Engineer: What is the target?

Analyst: A nucleotide-binding protein of the universal stress UspA family, from Pseudonocardia. The sequence may be just one domain of it.

Engineer: The target sequence is: MSDPTLVVGHGQDPSSDHALHAAVDLAQRLGGRLHVVHVIDLHDYPINIDAPDWEQRGAEAVAAERRHVEGMLIDAPVPWTYEARHGDPAKVLCTAAEEHDALLIVVGSRGEGLRRALGRLMDPSISHGVIQRQHRPVLVVPAHE

The starting design, a 63-residue minibinder, is: MVTLKLYFDEERKQFIIRLKMRGYPEQIFIFAPSQREEAEEMYKRLFEIAVQYELEDYLAENQ

Predicted complex (target, then binder):
């Protein structure tokens, strides 16, 4: 069977670097690979449309996050891929995990709302269809030790 | 030192594994109530990782 994939959410909170580091170590120990997803949630992005270069600043911020992640992973001992995707963080991560047949979803801990949203999507009492799409475990990596 | 615990969280209706290894943030694995077998399999795999970590930690402290 193919090597397990860990889908890692990045950029949702300050602990996402710790989550990425933990995911690299776990993937190495499991003989797997990473798929890193930067979720761009425009509800959380302060956009000043009166600023003459707001579109460029947004694009530069996304590019900066990509460069940051690539810098952290340049010497990683596991295969990895990276994408940025717009949307609701929980839905984006679940979709990416399904697309990659992920072993688990990794997130940082400051996203308590994200942890709760992912947990609700795992809840079998809500929908039989959701249960079939949302059976992957979630690894939460807290910022505070 | 490493700690590894598996339990069912009645409030959230989730199986939880908590793994704490020195030098790493605590890792919290969350499973749906229908995923008992998956949680137990992950626990077994994490136990192997915890054993390896204890050896690495011991060797580092004895340098």
């Amino acid at each position: 069977m193919s090597d397990p994939t860990l889908v890692v959410g990045h950029g949702q909170d300050p602990s996402s670097d710790h989550a990425l580091h933990a995911a690299v170590d776990l993937a190495q120990r499991l003989g797997g690979r990473l798929h890193v997803v930067h979720v761009i949630d425009l509800h959380d992005y302060p956009i000043n449309i009166d600023a003459p270069d707001w579109e460029q600043r947004g694009a530069e911020a996304v590019a900066a996050e990509r460069r940051h992640v690539e810098g952290m992973l340049i010497d990683a001992p596991v295969p990895w891929t990276y994408e940025a995707r717009h949307g609701d963080p929980a839905k984006v991560l679940c979709t990416a995990a399904e697309e990659h047949d992920a072993l688990l979803i990794v997130v940082g801990s400051r996203g308590e709302g994200l942890r709760r949203a992912l947990g609700r999507l795992m809840d079998p009492s809500i929908s039989h269809g959701v249960i079939q799409r949302q059976h992957r475990p979630v690894l939460v990596v807290p910022a505070h030790e | 030192m490493v700690t590894l615990k598996l339990y069912f969280d009645e409030e959230r209706k989730q199986f939880i594994i908590r793994l704490k290894m020195r030098g790493y943030p605590e890792q919290i694995f969350i499973f749906a109530p229908s995923q008992r077998e998956e949680a137990e399999e992950m626990y077994k795999r994490l136990f192997e990782i915890a054993v390896q970590y204890e050896l690495e930690d011991y060797l580092a402290e004895n340098q």

Where does it sit?

Analyst: Its third strand pairs with the target strand running from Val138 to Val141, and its helix lies against the target helix bearing Asp25, Leu26, Arg29 and Leu30. All structures and outcomes here are computed, not measured. Each variant is compared with the incumbent, the best design so far.

Engineer: Is the F29H variant predicted to bind worse than the starting design?

Analyst: Yes, far worse. Binder Phe29, on the third strand, rests against target Leu26 and Leu139. With histidine there is no reliable pose, probably because a polar ring suits those leucines poorly.

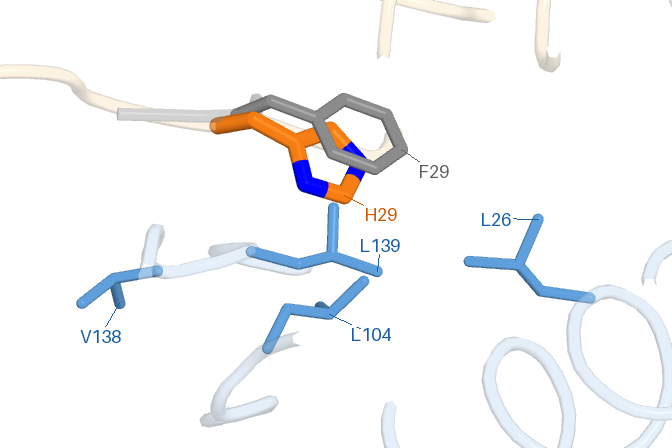
F29H laid onto the earlier design's pose, with the old side chain gray, the new one orange, and target Leu26, Leu104, Val138 and Leu139 blue. In every panel, a dashed line is a polar contact in that particular model; only those that persist from model to model count as bonds in the text.

Engineer: Does I28R improve predicted recognition of the target?

Analyst: No, recognition worsens sharply. Binder Ile28 forms a backbone hydrogen bond with target Val140, and the variant has no convincing placement. Arginine has the same backbone groups, so its long, charged side chain is the likely trouble.

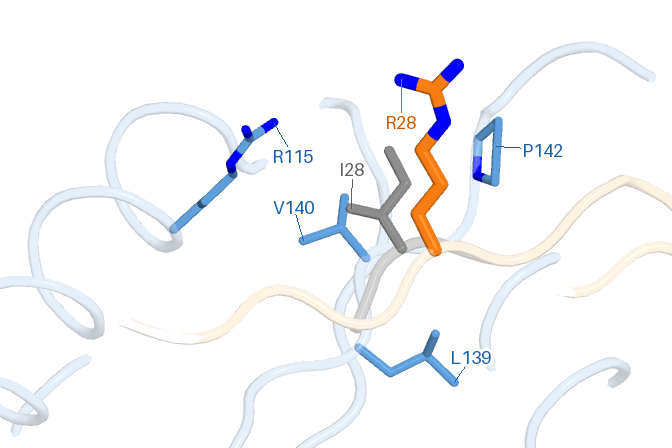
I28R with target Arg115, Leu139, Val140 and Pro142.

Engineer: Would E26L strengthen the binder's modelled grip?

Analyst: Yes, it strengthens it, and this variant becomes the incumbent. Binder Glu26, also on the third strand, only grazes target Val140, Val141 and Pro142. Leucine settles against Pro142, plausibly a better match for that nonpolar ring. Binder Tyr24 also gains a hydrogen bond to target Arg29, and binder Phe29 reaches target Leu104.

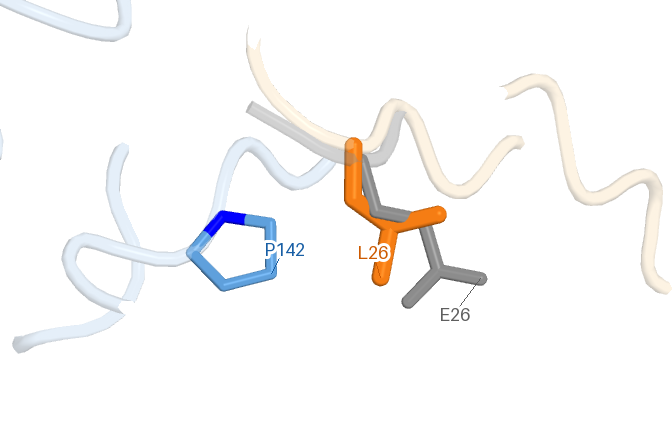
E26L with target Pro142.

Engineer: Does R12K make the binder less effective in the predictions?

Analyst: No, about equally effective, so the incumbent stays. In a binder loop, lysine loses arginine's salt bridge to target Glu112 and remains near the like charge of target Arg115. The bridge appears dispensable.

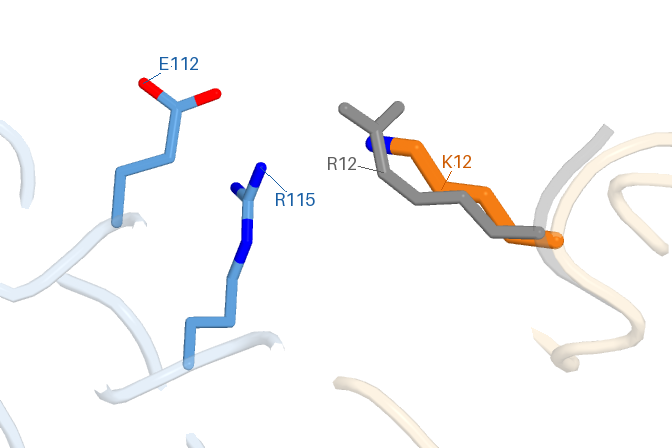
R12K with target Glu112 and Arg115.

Engineer: If we introduce I30M, should we expect improvement?

Analyst: No, expect no meaningful difference. Methionine keeps binder Ile30's backbone bond to target Val138 and its contact with Arg115, and adds packing against target Met122 and Val138. That earns nothing evident, and isoleucine stays.

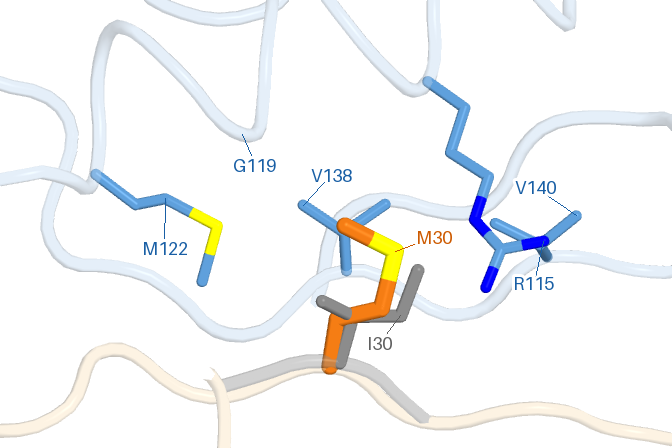
I30M with target Arg115, Gly119, Met122, Val138 and Val140.

Engineer: Briefly: Y24K and predicted binding?

Analyst: Improves it, so Lys24 joins Leu26 in the incumbent. Binder Tyr24 lies against target Asp25 and hydrogen-bonds to it and Arg29. Lysine merely brushes target Asp25 and Glu145, while binder Lys20 gains contact with Glu145. Positive charge might suit those acidic neighbours, but the contacts don't clearly explain the gain.

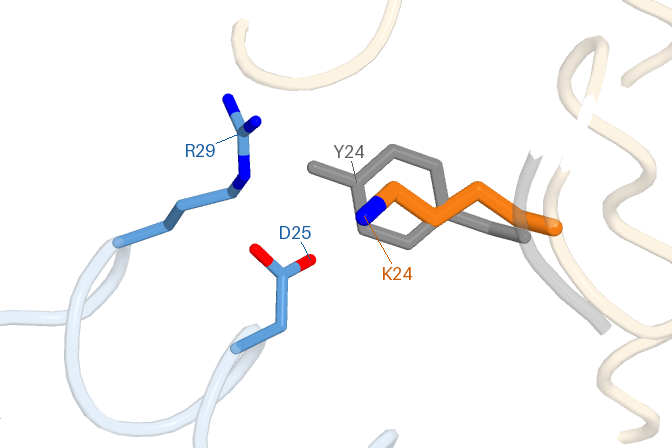
Y24K with target Asp25 and Arg29.

Engineer: Is the L46F variant predicted to bind worse than the incumbent?

Analyst: Yes, much worse. Either residue at this position in the binder's helix hardly reaches target Leu26, and only binder Lys20's contact with target Glu145 disappears. That hardly accounts for the drop; perhaps the larger ring disturbs the binder's own packing.

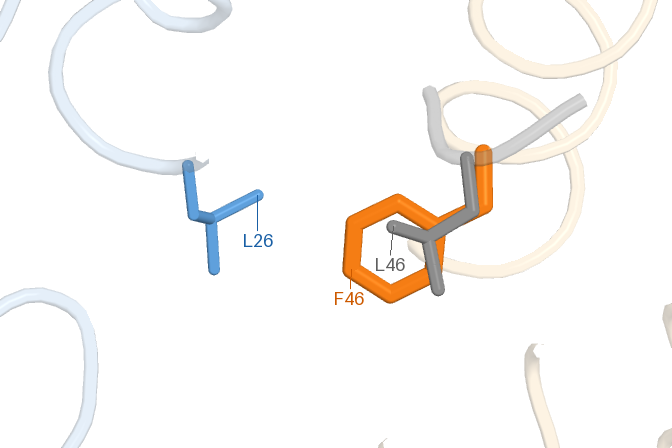
L46F with target Leu26.

Engineer: Does I30N give better recognition in the model?

Analyst: No, far poorer. Binder Ile30 pairs through its backbone with target Val138, but with asparagine no dependable complex emerges. Since methionine is tolerated, this strand position probably needs a hydrophobic side chain.

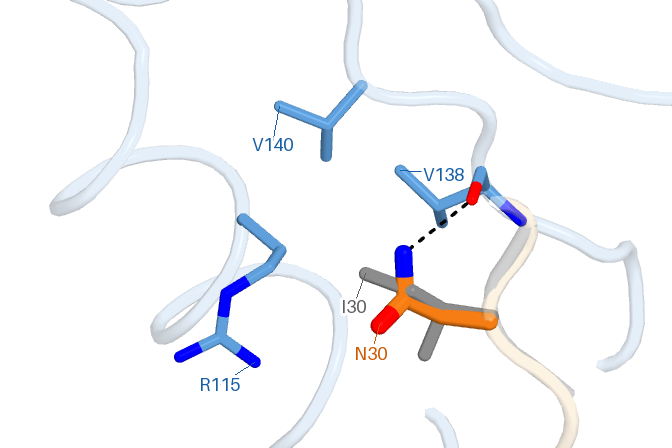
I30N with target Arg115, Val138 and Val140.

Engineer: Would Q27L be expected to tighten the grip?

Analyst: Yes, it tightens it, and Leu27 is carried forward. Both glutamine and leucine lie against target Leu139, which presumably prefers a nonpolar partner. Nearby contacts shift too: binder Pro25 moves from target Val141 to Pro142, which binder Leu26 largely leaves. Binder Met42 reaches target Leu104, and binder Gln52 hydrogen-bonds to target Arg29.

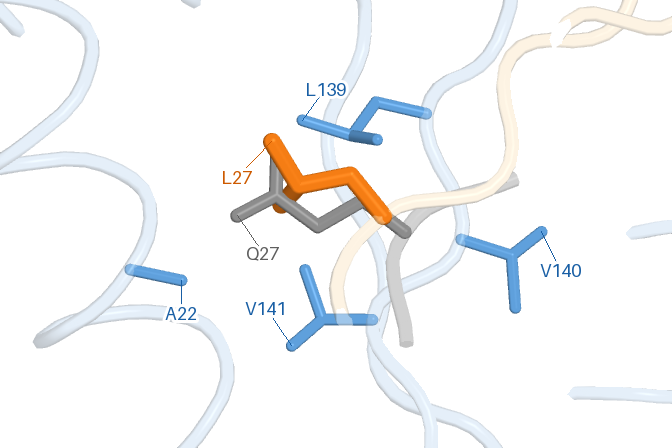
Q27L with target Ala22, Leu139, Val140 and Val141.

Engineer: Does L26Q leave the binder less effective, as modelled?

Analyst: Yes, less effective, so leucine stays. Both residues only skim the target around Val141 and Pro142. Binder Pro25 and Leu27 gain contact with Val141, but binder Gln52 and Tyr53 lose their hold on target Arg29 and Asp25. Leucine outdoes both glutamate and glutamine here, perhaps by influencing how the whole binder sits.

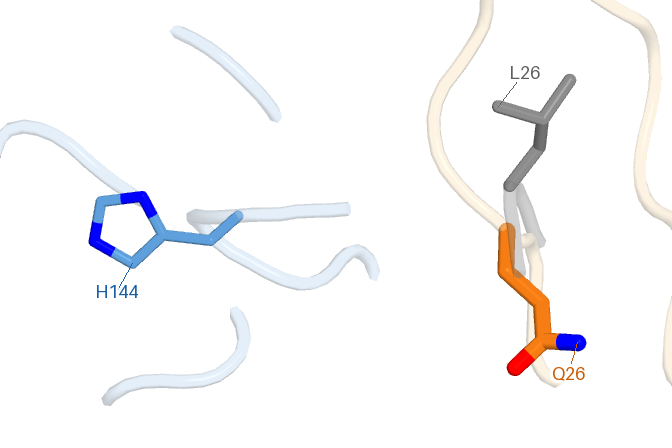
L26Q with target His144.

Engineer: With Q52Y, should we expect a better binder?

Analyst: No, expect much the same, and the incumbent stands. Binder Gln52, in the helix, hydrogen-bonds to target Arg29, whereas tyrosine finds no lasting partner. Binder Tyr53 also lets go of target Asp25 and Arg29. Binder Lys24 gains a salt bridge to Asp25, which may compensate, though it also nears the positive Arg29.

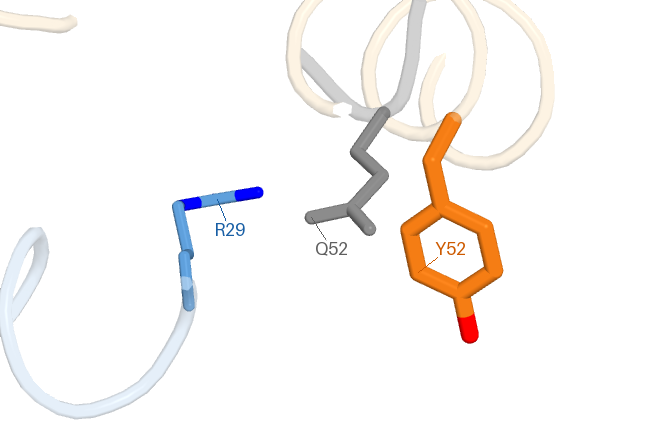
Q52Y with target Arg29.

Engineer: In short, what does Q35M do to computed binding?

Analyst: Essentially nothing, so it isn't kept. Binder Gln35, in a loop, hydrogen-bonds to the backbone of target His135. Methionine instead lies along His135, Arg136 and Pro137, while binder Met42 loses target Leu104. The exchange seems even.

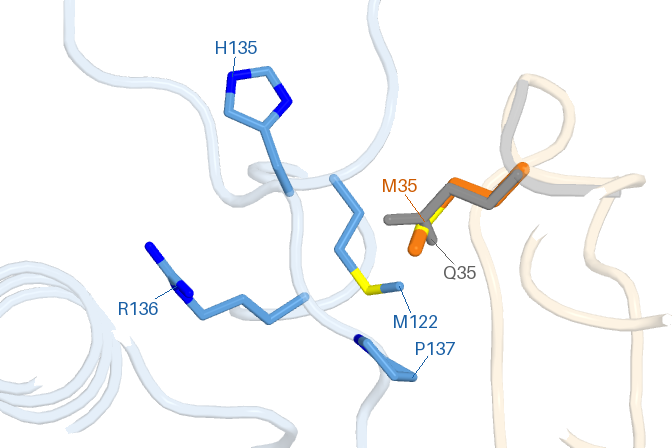
Q35M with target Met122, His135, Arg136 and Pro137.

Engineer: Does the Y53F variant bind worse than the incumbent in the predictions?

Analyst: Yes, worse. Binder Tyr53, in the helix, leans on target Arg29 and hydrogen-bonds to Asp25. Phenylalanine keeps the packing but lacks the hydroxyl for that bond. The loss needn't be the cause, though, since Q52Y sheds the same bond without penalty.

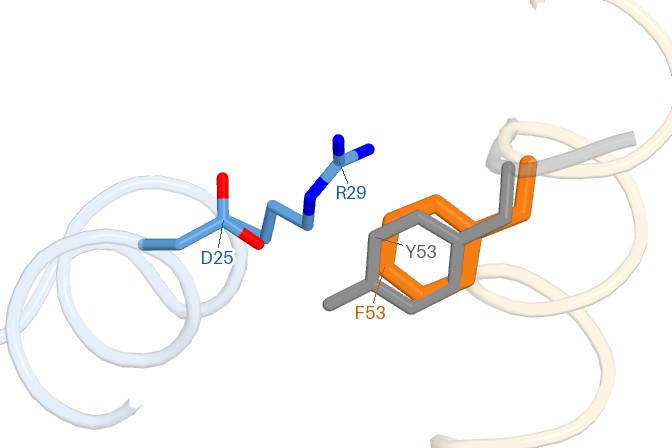
Y53F with target Asp25 and Arg29.

Engineer: Does I49L improve modelled recognition?

Analyst: No, recognition is about level, and isoleucine stays. Binder Ile49, in the helix, touches target Arg29 and Leu30; leucine retains only Arg29. The hydrogen bonds from binder Gln52 and Tyr53 go, while binder Lys24 forms a salt bridge with target Asp25. This region seems to allow alternative arrangements.

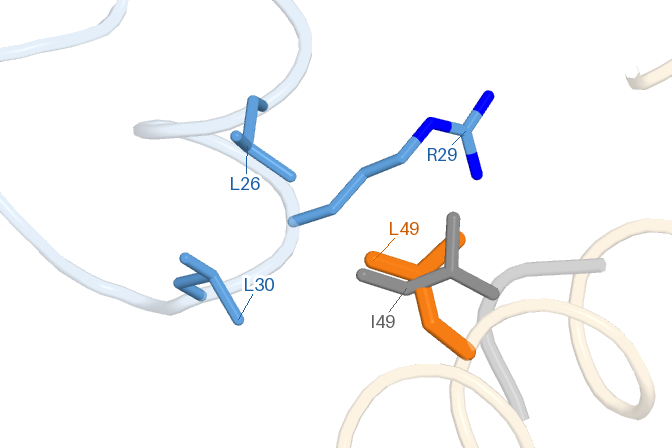
I49L with target Leu26, Arg29 and Leu30.

Engineer: Would F29R strengthen the predicted hold on the target?

Analyst: No, it weakens it greatly. Binder Phe29 nestles among target Leu26, Leu104 and Leu139, and the arginine variant cannot be placed with confidence. As with histidine, the likely problem is polarity in a hydrophobic patch.

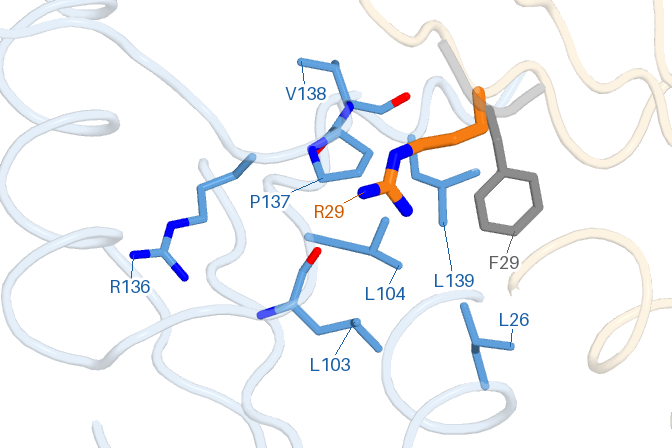
F29R laid onto the earlier design's pose, with target Leu26, Leu103, Leu104, Arg136, Pro137, Val138 and Leu139.

Engineer: Is K24R computed to make the binder less effective?

Analyst: No, about equally effective, so lysine remains. Neither side chain holds a consistent contact with the target, and the two positive residues appear interchangeable here.

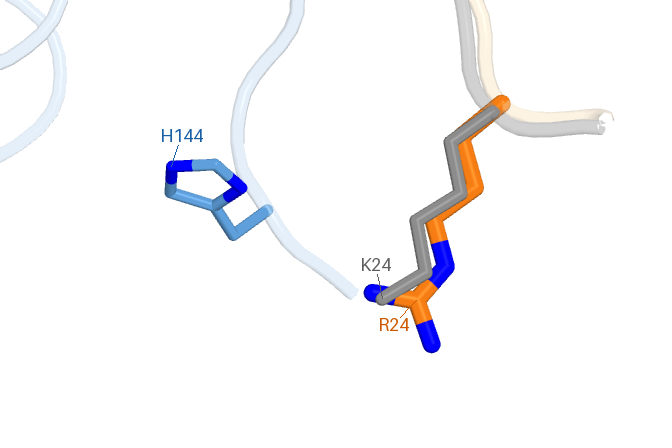
K24R with target His144.

Engineer: If we introduce Y53L, should we expect a gain?

Analyst: No, expect no real difference, and tyrosine stays. Leucine still leans on target Arg29 but loses the bond to Asp25, and binder Ile49 slips off target Leu30. That hydrogen bond therefore looks optional, and the contacts don't explain why phenylalanine fares worse than leucine.

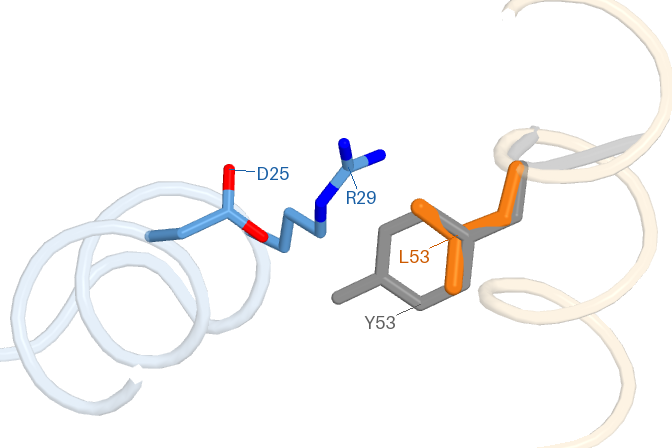
Y53L with target Asp25 and Arg29.

Engineer: Which design is best overall?

Analyst: The one carrying E26L, Y24K and Q27L. It is predicted to bind far better than the start, with a confidently modelled interface. Its sequence is: MVTLKLYFDEERKQFIIRLKMRGKPLLIFIFAPSQREEAEEMYKRLFEIAVQYELEDYLAENQ

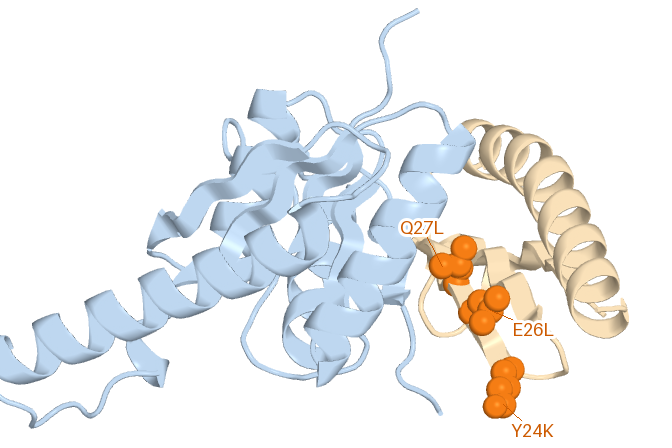
The whole final complex, with the target pale blue, the binder pale orange, and side chains that differ from the start as orange spheres.

Engineer: So what does this target want from a binder?

Analyst: The predictions favor a hydrophobic strand paired with the target's own. Binder Ile28 and Ile30 make the backbone bonds to target Val140 and Val138, with methionine also acceptable at 30. Binder Phe29 covers target Leu26, Leu104 and Leu139. Leucine is preferred at binder positions 26 and 27, and lysine or arginine over tyrosine at 24.

The binder's helix adds packing from Met42 and Ile49, and a salt bridge from Glu56 to target Arg29, though neither Met42 nor Glu56 is varied here. The polar contacts at binder positions 12, 35, 52 and 53 appear replaceable. Above all, the predictions argue against polar or charged side chains at binder positions 28 to 30, and they also disfavor phenylalanine at 46 and 53.